The target is a toxin from Cytophagales.

Target sequence: MVLYQLSPAAEEDLIAIWLYLAENASEQVADNIIDELSDACQHLAQNPLTGRNRNELRKDLRSFPVSSYLIFYDIIALNHIVVRRVLHQRRDVNTILEG

Starting nanobody binder, numbered sequentially along the chain: QVQLQESGGGLVQAGGSLRLSCAASGRLFSNVVFGWYRQAPGKERELVATINPDGDTLYADSVRGRFTIARDNAKNTVYLQMNSLNPEDTAVYYCNANDVNYRSGEYTNYWGQGTQVTVSS

Co-folded model of the target and the binder:
Amino acid sequence: MVLYQLSPAAEEDLIAIWLYLAENASEQVADNIIDELSDACQHLAQNPLTGRNRNELRKDLRSFPVSSYLIFYDIIALNHIVVRRVLHQRRDVNTILEG
Amino acid sequence: QVQLQESGGGLVQAGGSLRLSCAASGRLFSNVVFGWYRQAPGKERELVATINPDGDTLYADSVRGRFTIARDNAKNTVYLQMNSLNPEDTAVYYCNANDVNYRSGEYTNYWGQGTQVTVSS
Repeated sequence: MVLYQLSPAAEEDLIAIWLYLAENASEQVADNIIDELSDACQHLAQNPLTGRNRNELRKDLRSFPVSSYLIFYDIIALNHIVVRRVLHQRRDVNTILEG
Repeated sequence: QVQLQESGGGLVQAGGSLRLSCAASGRLFSNVVFGWYRQAPGKERELVATINPDGDTLYADSVRGRFTIARDNAKNTVYLQMNSLNPEDTAVYYCNANDVNYRSGEYTNYWGQGTQVTVSS
């Protein structure tokens, strides 16, 4: 069984993304983007080496682009990832991921 | 149209070795993650080993130290060297290519038809 988990911060990121898109575009656009992000998380769990290595940001962190967003995740084990953040590509990723 | 063809399976006695090959034909993007999966009767298909374009690898705990995945980009071929085989390794082994377009975030999974590996006690 292929599993992914969302960290609390990633859950909050997805909620914020949905609310922003629902407010500034439509609920349909917001739903579609969240579905794309969720589908990508499932596929990353199935193929964990798909994301590029981002050791310059945090040891063993990986990222994968979906639309205008980046999914940041850790590989816990084969077929098990934890999504750490989901951030818009234009944000200051270095500052946001420090902590 | 991408096609994957596995070869190298067969019957081997416990303690033996096999080398599986998977040749990819057709056009793939430069960011392909290859994997070997296996499925024993009545079980779910499981990822055994995977390798990305940079040469990073991951292995299932059950095969670590015994199996080695490698790729030959010039031949568009991925290999699985299986050593110290035991009957629990008996399964159909499938090659997978996860072909990724990092500009769009689109990806396509291609699967081979599988090759049987049977390890007798």

Every structure here, and every gain, loss or tie in binding, was computed rather than measured.

The first step was E106R, at a CDR3 position with no steady target contact. Taken on its own, it appeared binding-neutral in the predictions and was not kept. R106 found no partner either, which probably explains why reversing the charge mattered so little. Binder Y37 lost its hydrogen bond to target N47 without apparent cost.

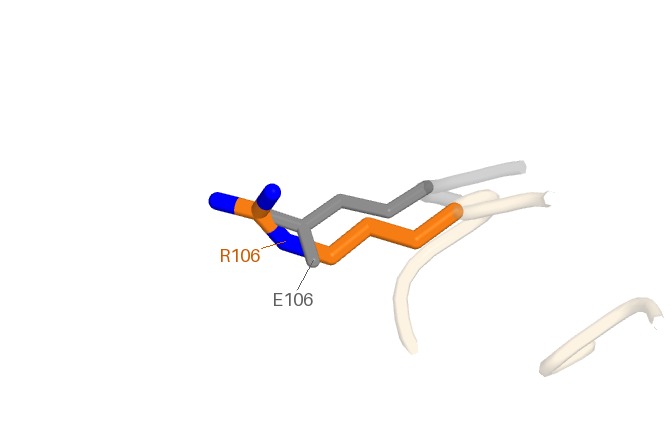
E106R, with no target residue near enough to draw; close-ups show old side chains in gray, new ones in orange and target residues in blue. Only one of the repeated predictions is pictured each time, with dashes for its possible hydrogen bonds; the text follows the consensus of the predictions, so the two can differ.

Next came L58F, N98S and Y102G. In CDR2, L58 packed against target P48, L49, I75 and L78. In CDR3, N98 hydrogen-bonded to target T50, while Y102 bonded to that residue's backbone and lay against target F64 and P65. This variant was predicted to bind far worse. No reliable placement emerged, and the loss could not be assigned to any single substitution.

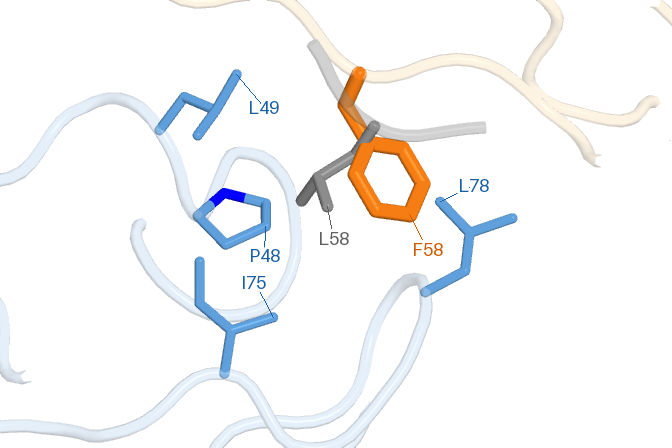
L58F beside target P48, L49, I75 and L78.

Y59H and Y102S replaced a CDR2 tyrosine that grazed target L78 and the CDR3 tyrosine beside target T50, F64 and P65. The predicted change was neutral, so the starting design remained the running best. H59 still grazed L78, S102 only brushed P65, and binder Y37 again lost its bond to N47. The ring at 102 therefore seemed dispensable, at least in this pairing.

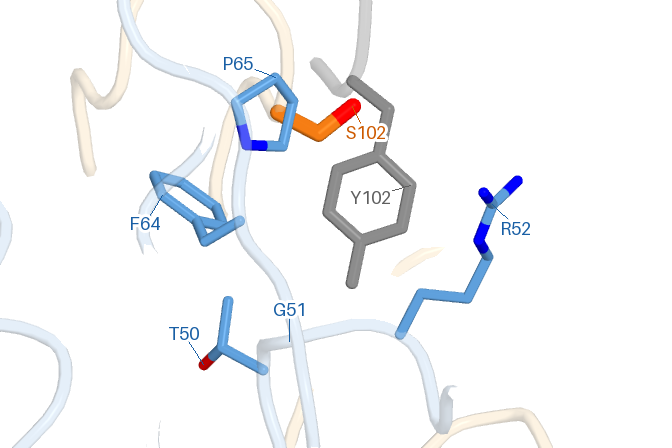
Y102S near target T50, F64 and P65.

G105K added a side chain where CDR3 had only skimmed target F64 and P65. This binder was expected to bind more avidly and became the running best. K105 packed against target V66, and binder N52 gained a hydrogen bond to the backbone of target L49, although binder Y37 and N98 lost their bonds to target N47 and T50. Lysine's long hydrocarbon stem may have supplied packing that glycine could not.

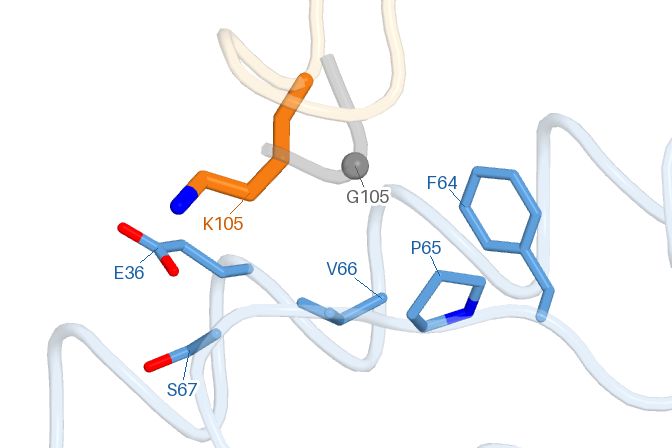
G105K with target E36, F64, P65, V66 and S67.

The following step combined T50S, D56Y and V100Q. Binder T50 and D56, in CDR2, both touched target L49, and D56 also formed a salt bridge with target R62. In CDR3, V100 rested on target T50 and F64. Predicted affinity fell sharply, with no dependable pose. Losing the salt bridge, or putting a polar amide against F64, could each have contributed.

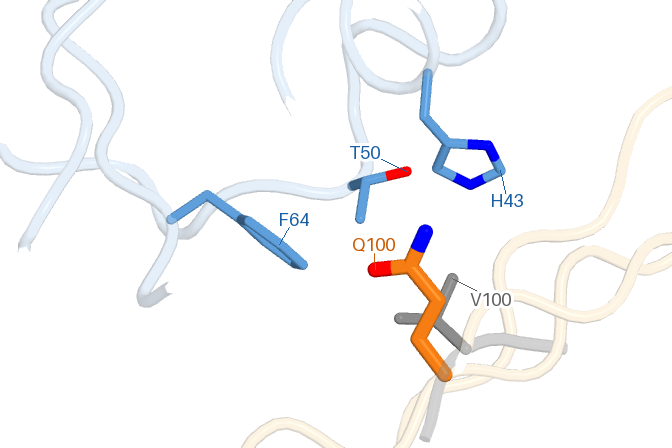
V100Q near target H43, T50 and F64.

I51L, L58F and Y107S altered a CDR2 residue at the fringe of target L49, the leucine against target P48, L49, I75 and L78, and a CDR3 ring against target H43 and F64. When these were modeled, the complex was strongly destabilized and had no trustworthy arrangement. Phenylalanine may have fitted poorly at 58, but serine also removed the ring at 107, so the cause remained open.

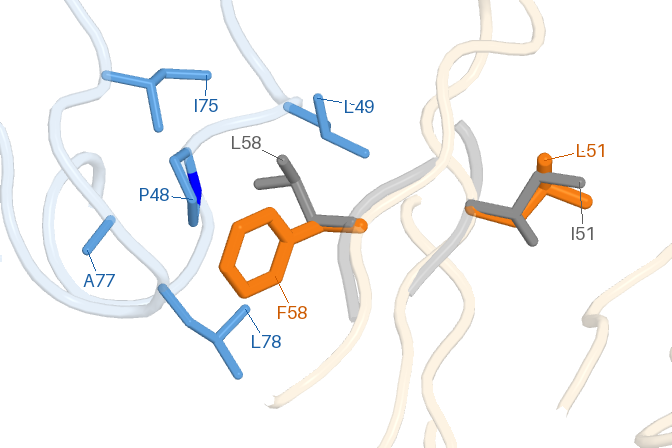
L58F and I51L laid onto the earlier pose, near target P48, L49, I75 and L78.

Y107F removed just the hydroxyl from the ring touching target H43 and F64. By itself, it appeared neutral for predicted binding and was not adopted. F107 kept the same contacts, suggesting that the ring did the work and the hydroxyl added little.

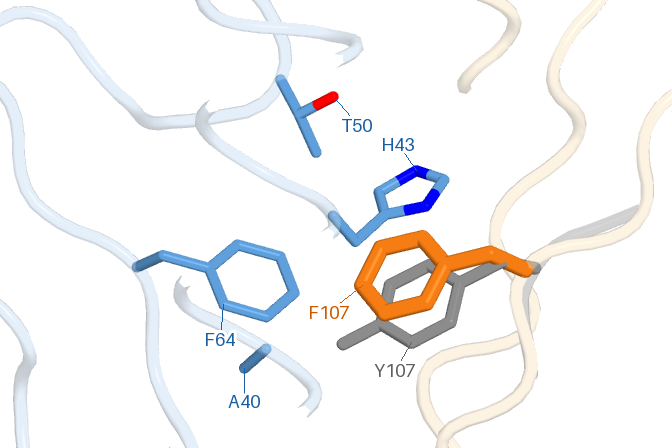
Y107F with target A40, H43, T50 and F64.

D56H, N98K and Y107T replaced the aspartate paired with target R62, the asparagine now resting on target N47, and the ring against target H43 and F64. The modeled interface bound far worse, and the binder found no convincing position. Removing both an acid and an aromatic ring was plausibly costly, though their effects could not be separated from that of the lysine.

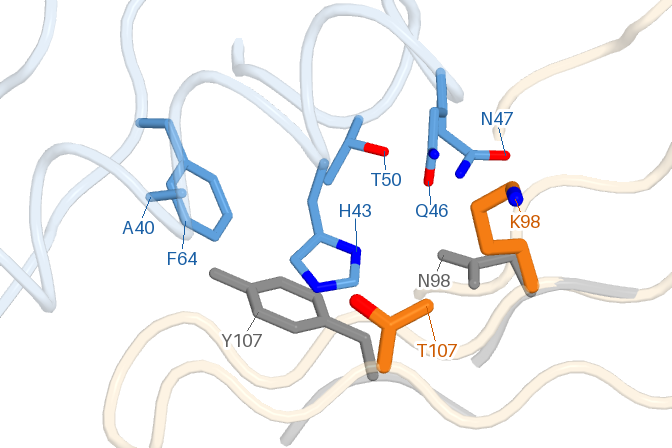
N98K and Y107T laid onto the earlier pose, near target H43, N47, T50 and F64.

T50S, N52R and L58P changed CDR2 residues that all touched target L49. N52 also bonded to its backbone, and L58 reached target P48, I75 and L78. The result was a predicted setback, with a shifted pose. Binder R52 bonded to the backbone of target L49, T50 and G51 and packed against target R52, but sat close to the like charge of target R62. S50 merely grazed L49, and P58 touched only L49. Repulsion and thinner hydrophobic packing may have outweighed the new bonds.

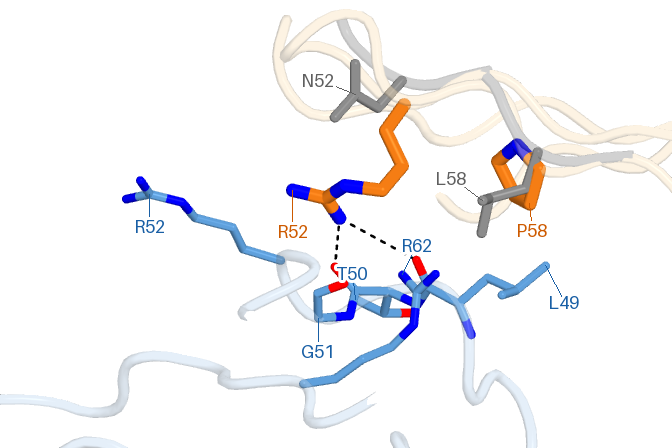
N52R and L58P, with the old binder laid onto the new pose, near target L49, T50, G51, R52 and R62.

L58V and N98R shortened the leucine against target P48, L49, I75 and L78 and enlarged the residue against target N47. This binder was expected to bind far less avidly than the running best, and no credible complex was obtained. Valine may have underfilled its site, or arginine may have crowded its own.

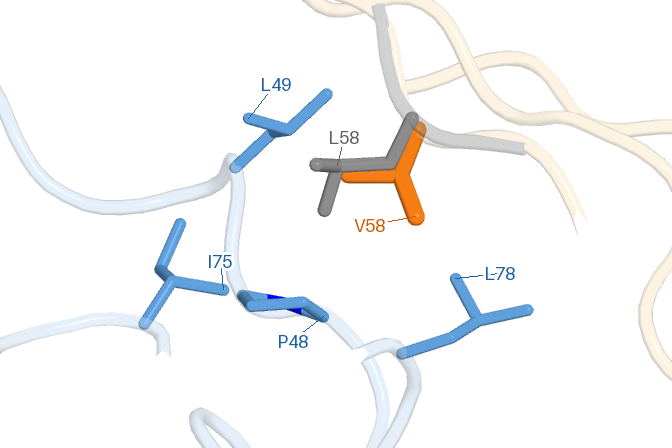
L58V laid onto the earlier pose, beside target P48, L49, I75 and L78.

D56Y was then tested alone, replacing the aspartate that touched target L49 and paired with target R62. Computed affinity dropped steeply, leaving no reliable pose. Tyrosine is bulky and uncharged, so either crowding or loss of the salt bridge could have been responsible. This substitution would have sufficed to explain the earlier loss in the variant that contained it.

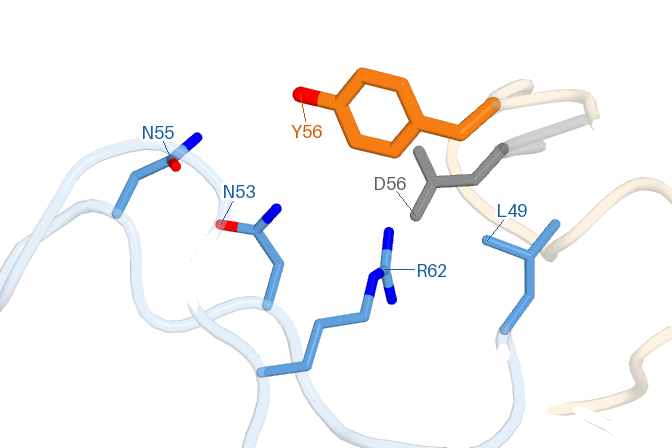
D56Y with target L49, N53, N55 and R62.

N52K replaced the amide that packed against target L49 and bonded to its backbone. The modeled complex was greatly destabilized and had no well-defined geometry. As with arginine at this position, a long, positive side chain probably suited the neighborhood of target R62 poorly.

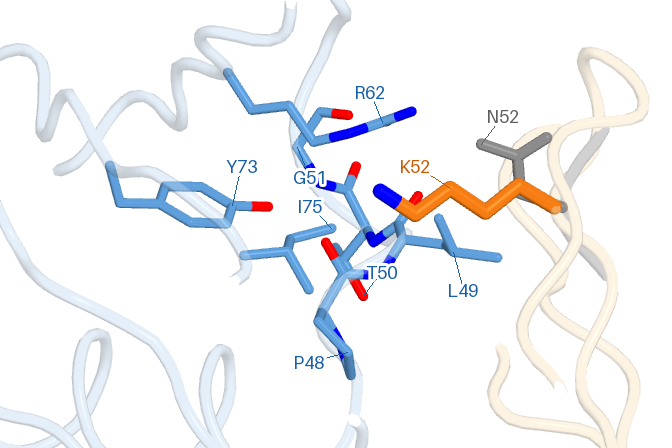
N52K laid onto the earlier pose, near target L49, T50, G51 and R62.

D56N exchanged the acid beside target L49 and R62 for an amide of nearly the same size. On its own, it appeared to disfavor binding strongly in the predictions, again without a dependable pose. Because shape changed so little, this comparison pointed to the negative charge as the important property at 56.

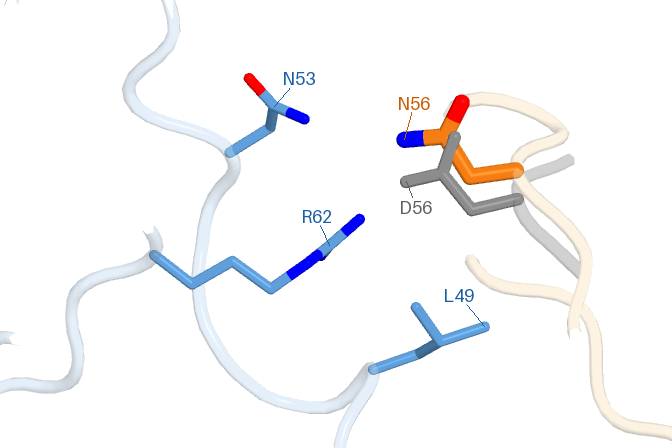
D56N with target L49, N53 and R62.

V100Y and Y107W enlarged the CDR3 valine against target T50 and F64 and the tyrosine against target H43 and F64. This interface was predicted to bind better, and both substitutions joined G105K in the running best. Y100 packed against F64, while W107 covered H43, T50 and F64. Broader aromatic surfaces probably enclosed F64 more fully, although neither substitution was tested alone.

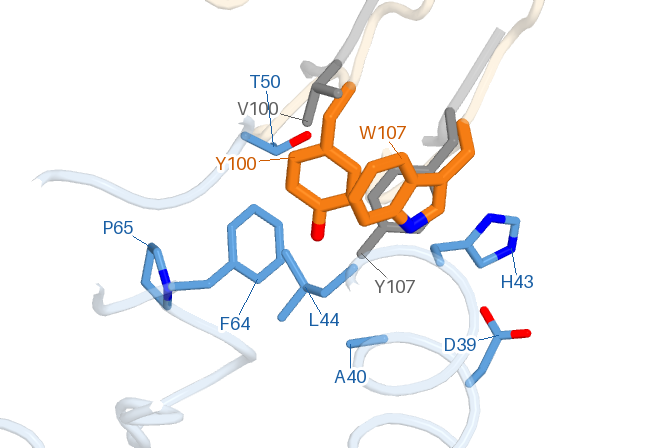
V100Y and Y107W near target H43, T50, F64 and P65.

V32S, Y102F and N109S came next. V32 in CDR1 and N109 in CDR3 had no steady target contact, whereas Y102 lay against target F64 and P65. Together they gave a predicted improvement and were carried forward. F102 kept the same partners and neither serine engaged the target, but binder V33 gained packing against target L49 and binder N98 a hydrogen bond to target N47. The loops may have settled differently, though the contacts did not reveal which substitution helped.

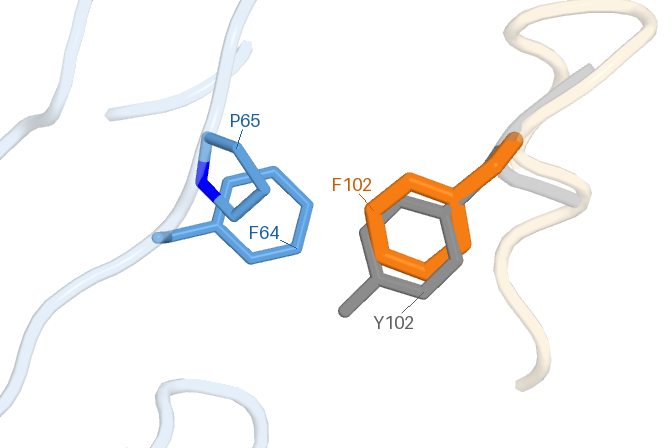
Y102F beside target F64 and P65.

V33Y, I51L and L58I changed the CDR1 valine against target L49 and T50, the isoleucine at the edge of L49, and the leucine against target P48, L49, I75 and L78. The variant was expected to bind far less avidly and could not be placed reliably. Tyrosine may have been too large at 33, or isoleucine's branching awkward at 58.

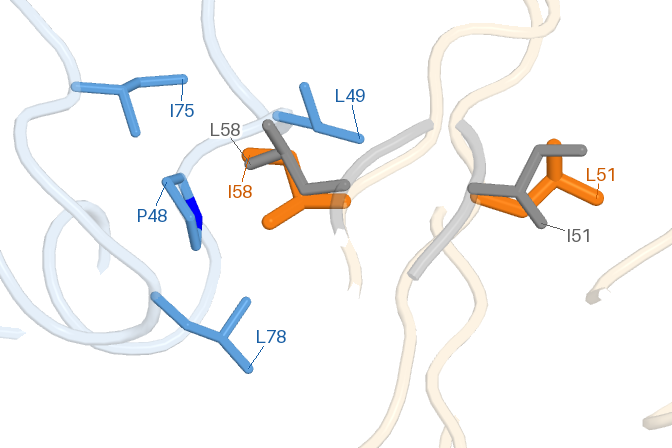
L58I and I51L near target P48, L49, I75 and L78.

D56E, L58W and Y59R lengthened the acid beside target L49 and R62, enlarged that same leucine, and replaced the tyrosine grazing target L78. Predicted affinity went down, and the running best stood. E56 kept the salt bridge, W58 touched only L78, and R59 had no steady contact. Binder positions 33, 50, 56 and 58 all lost their packing against target L49. New contacts from binder K105 to target S67 and from W107 to target A40 apparently did not compensate.

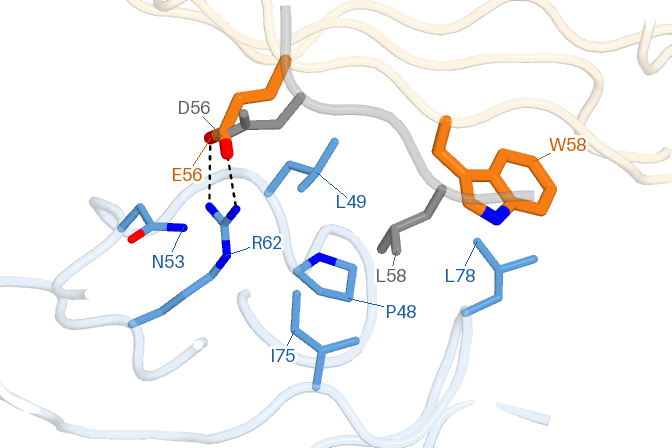
L58W and D56E with target P48, L49, R62, I75 and L78.

The overall best design carried V32S, V100Y, Y102F, G105K, Y107W and N109S. It was predicted to bind far better than the starting design, with moderate confidence in its modeled interface.

Its sequence was: QVQLQESGGGLVQAGGSLRLSCAASGRLFSNSVFGWYRQAPGKERELVATINPDGDTLYADSVRGRFTIARDNAKNTVYLQMNSLNPEDTAVYYCNANDYNFRSKEWTSYWGQGTQVTVSS

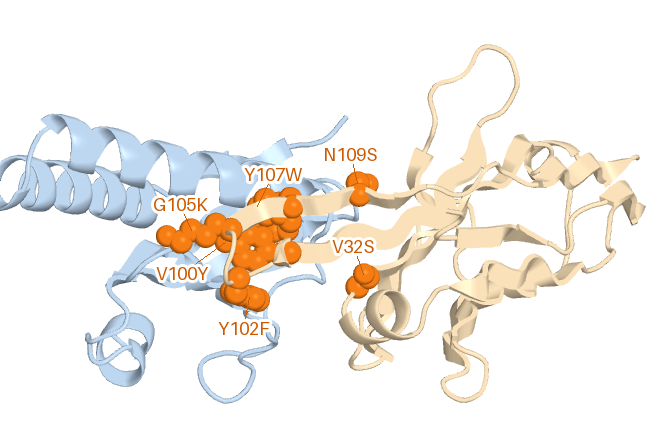
The whole final complex, with the target in pale blue, the binder in pale orange and side chains that differ from the start as orange spheres.

The predictions favored a binder that gripped target L49 with compact side chains and surrounded target F64 with rings. Binder V33, T50, N52, D56 and L58 enclosed L49, with L58 extending to target P48, I75 and L78 and framework L47 also touching L78. The clearest preferences were a negative charge at 56, facing target R62, and asparagine over a long basic residue at 52. Leucine at 58 and asparagine at 98, beside target N47, also looked worth keeping: every variant that replaced either fared worse, though always alongside other substitutions.

CDR3 offered more room for change. The predictions favored Y100 and W107 together against target F64, with W107 also reaching target H43 and T50, and lysine over glycine at 105. F102 lay against target F64 and P65, although a ring there did not appear essential. The changes to avoid were removing the charge at 56, adding positive charge near target R62 and, more tentatively, loosening the packing around target L49 or putting a small polar residue at 107.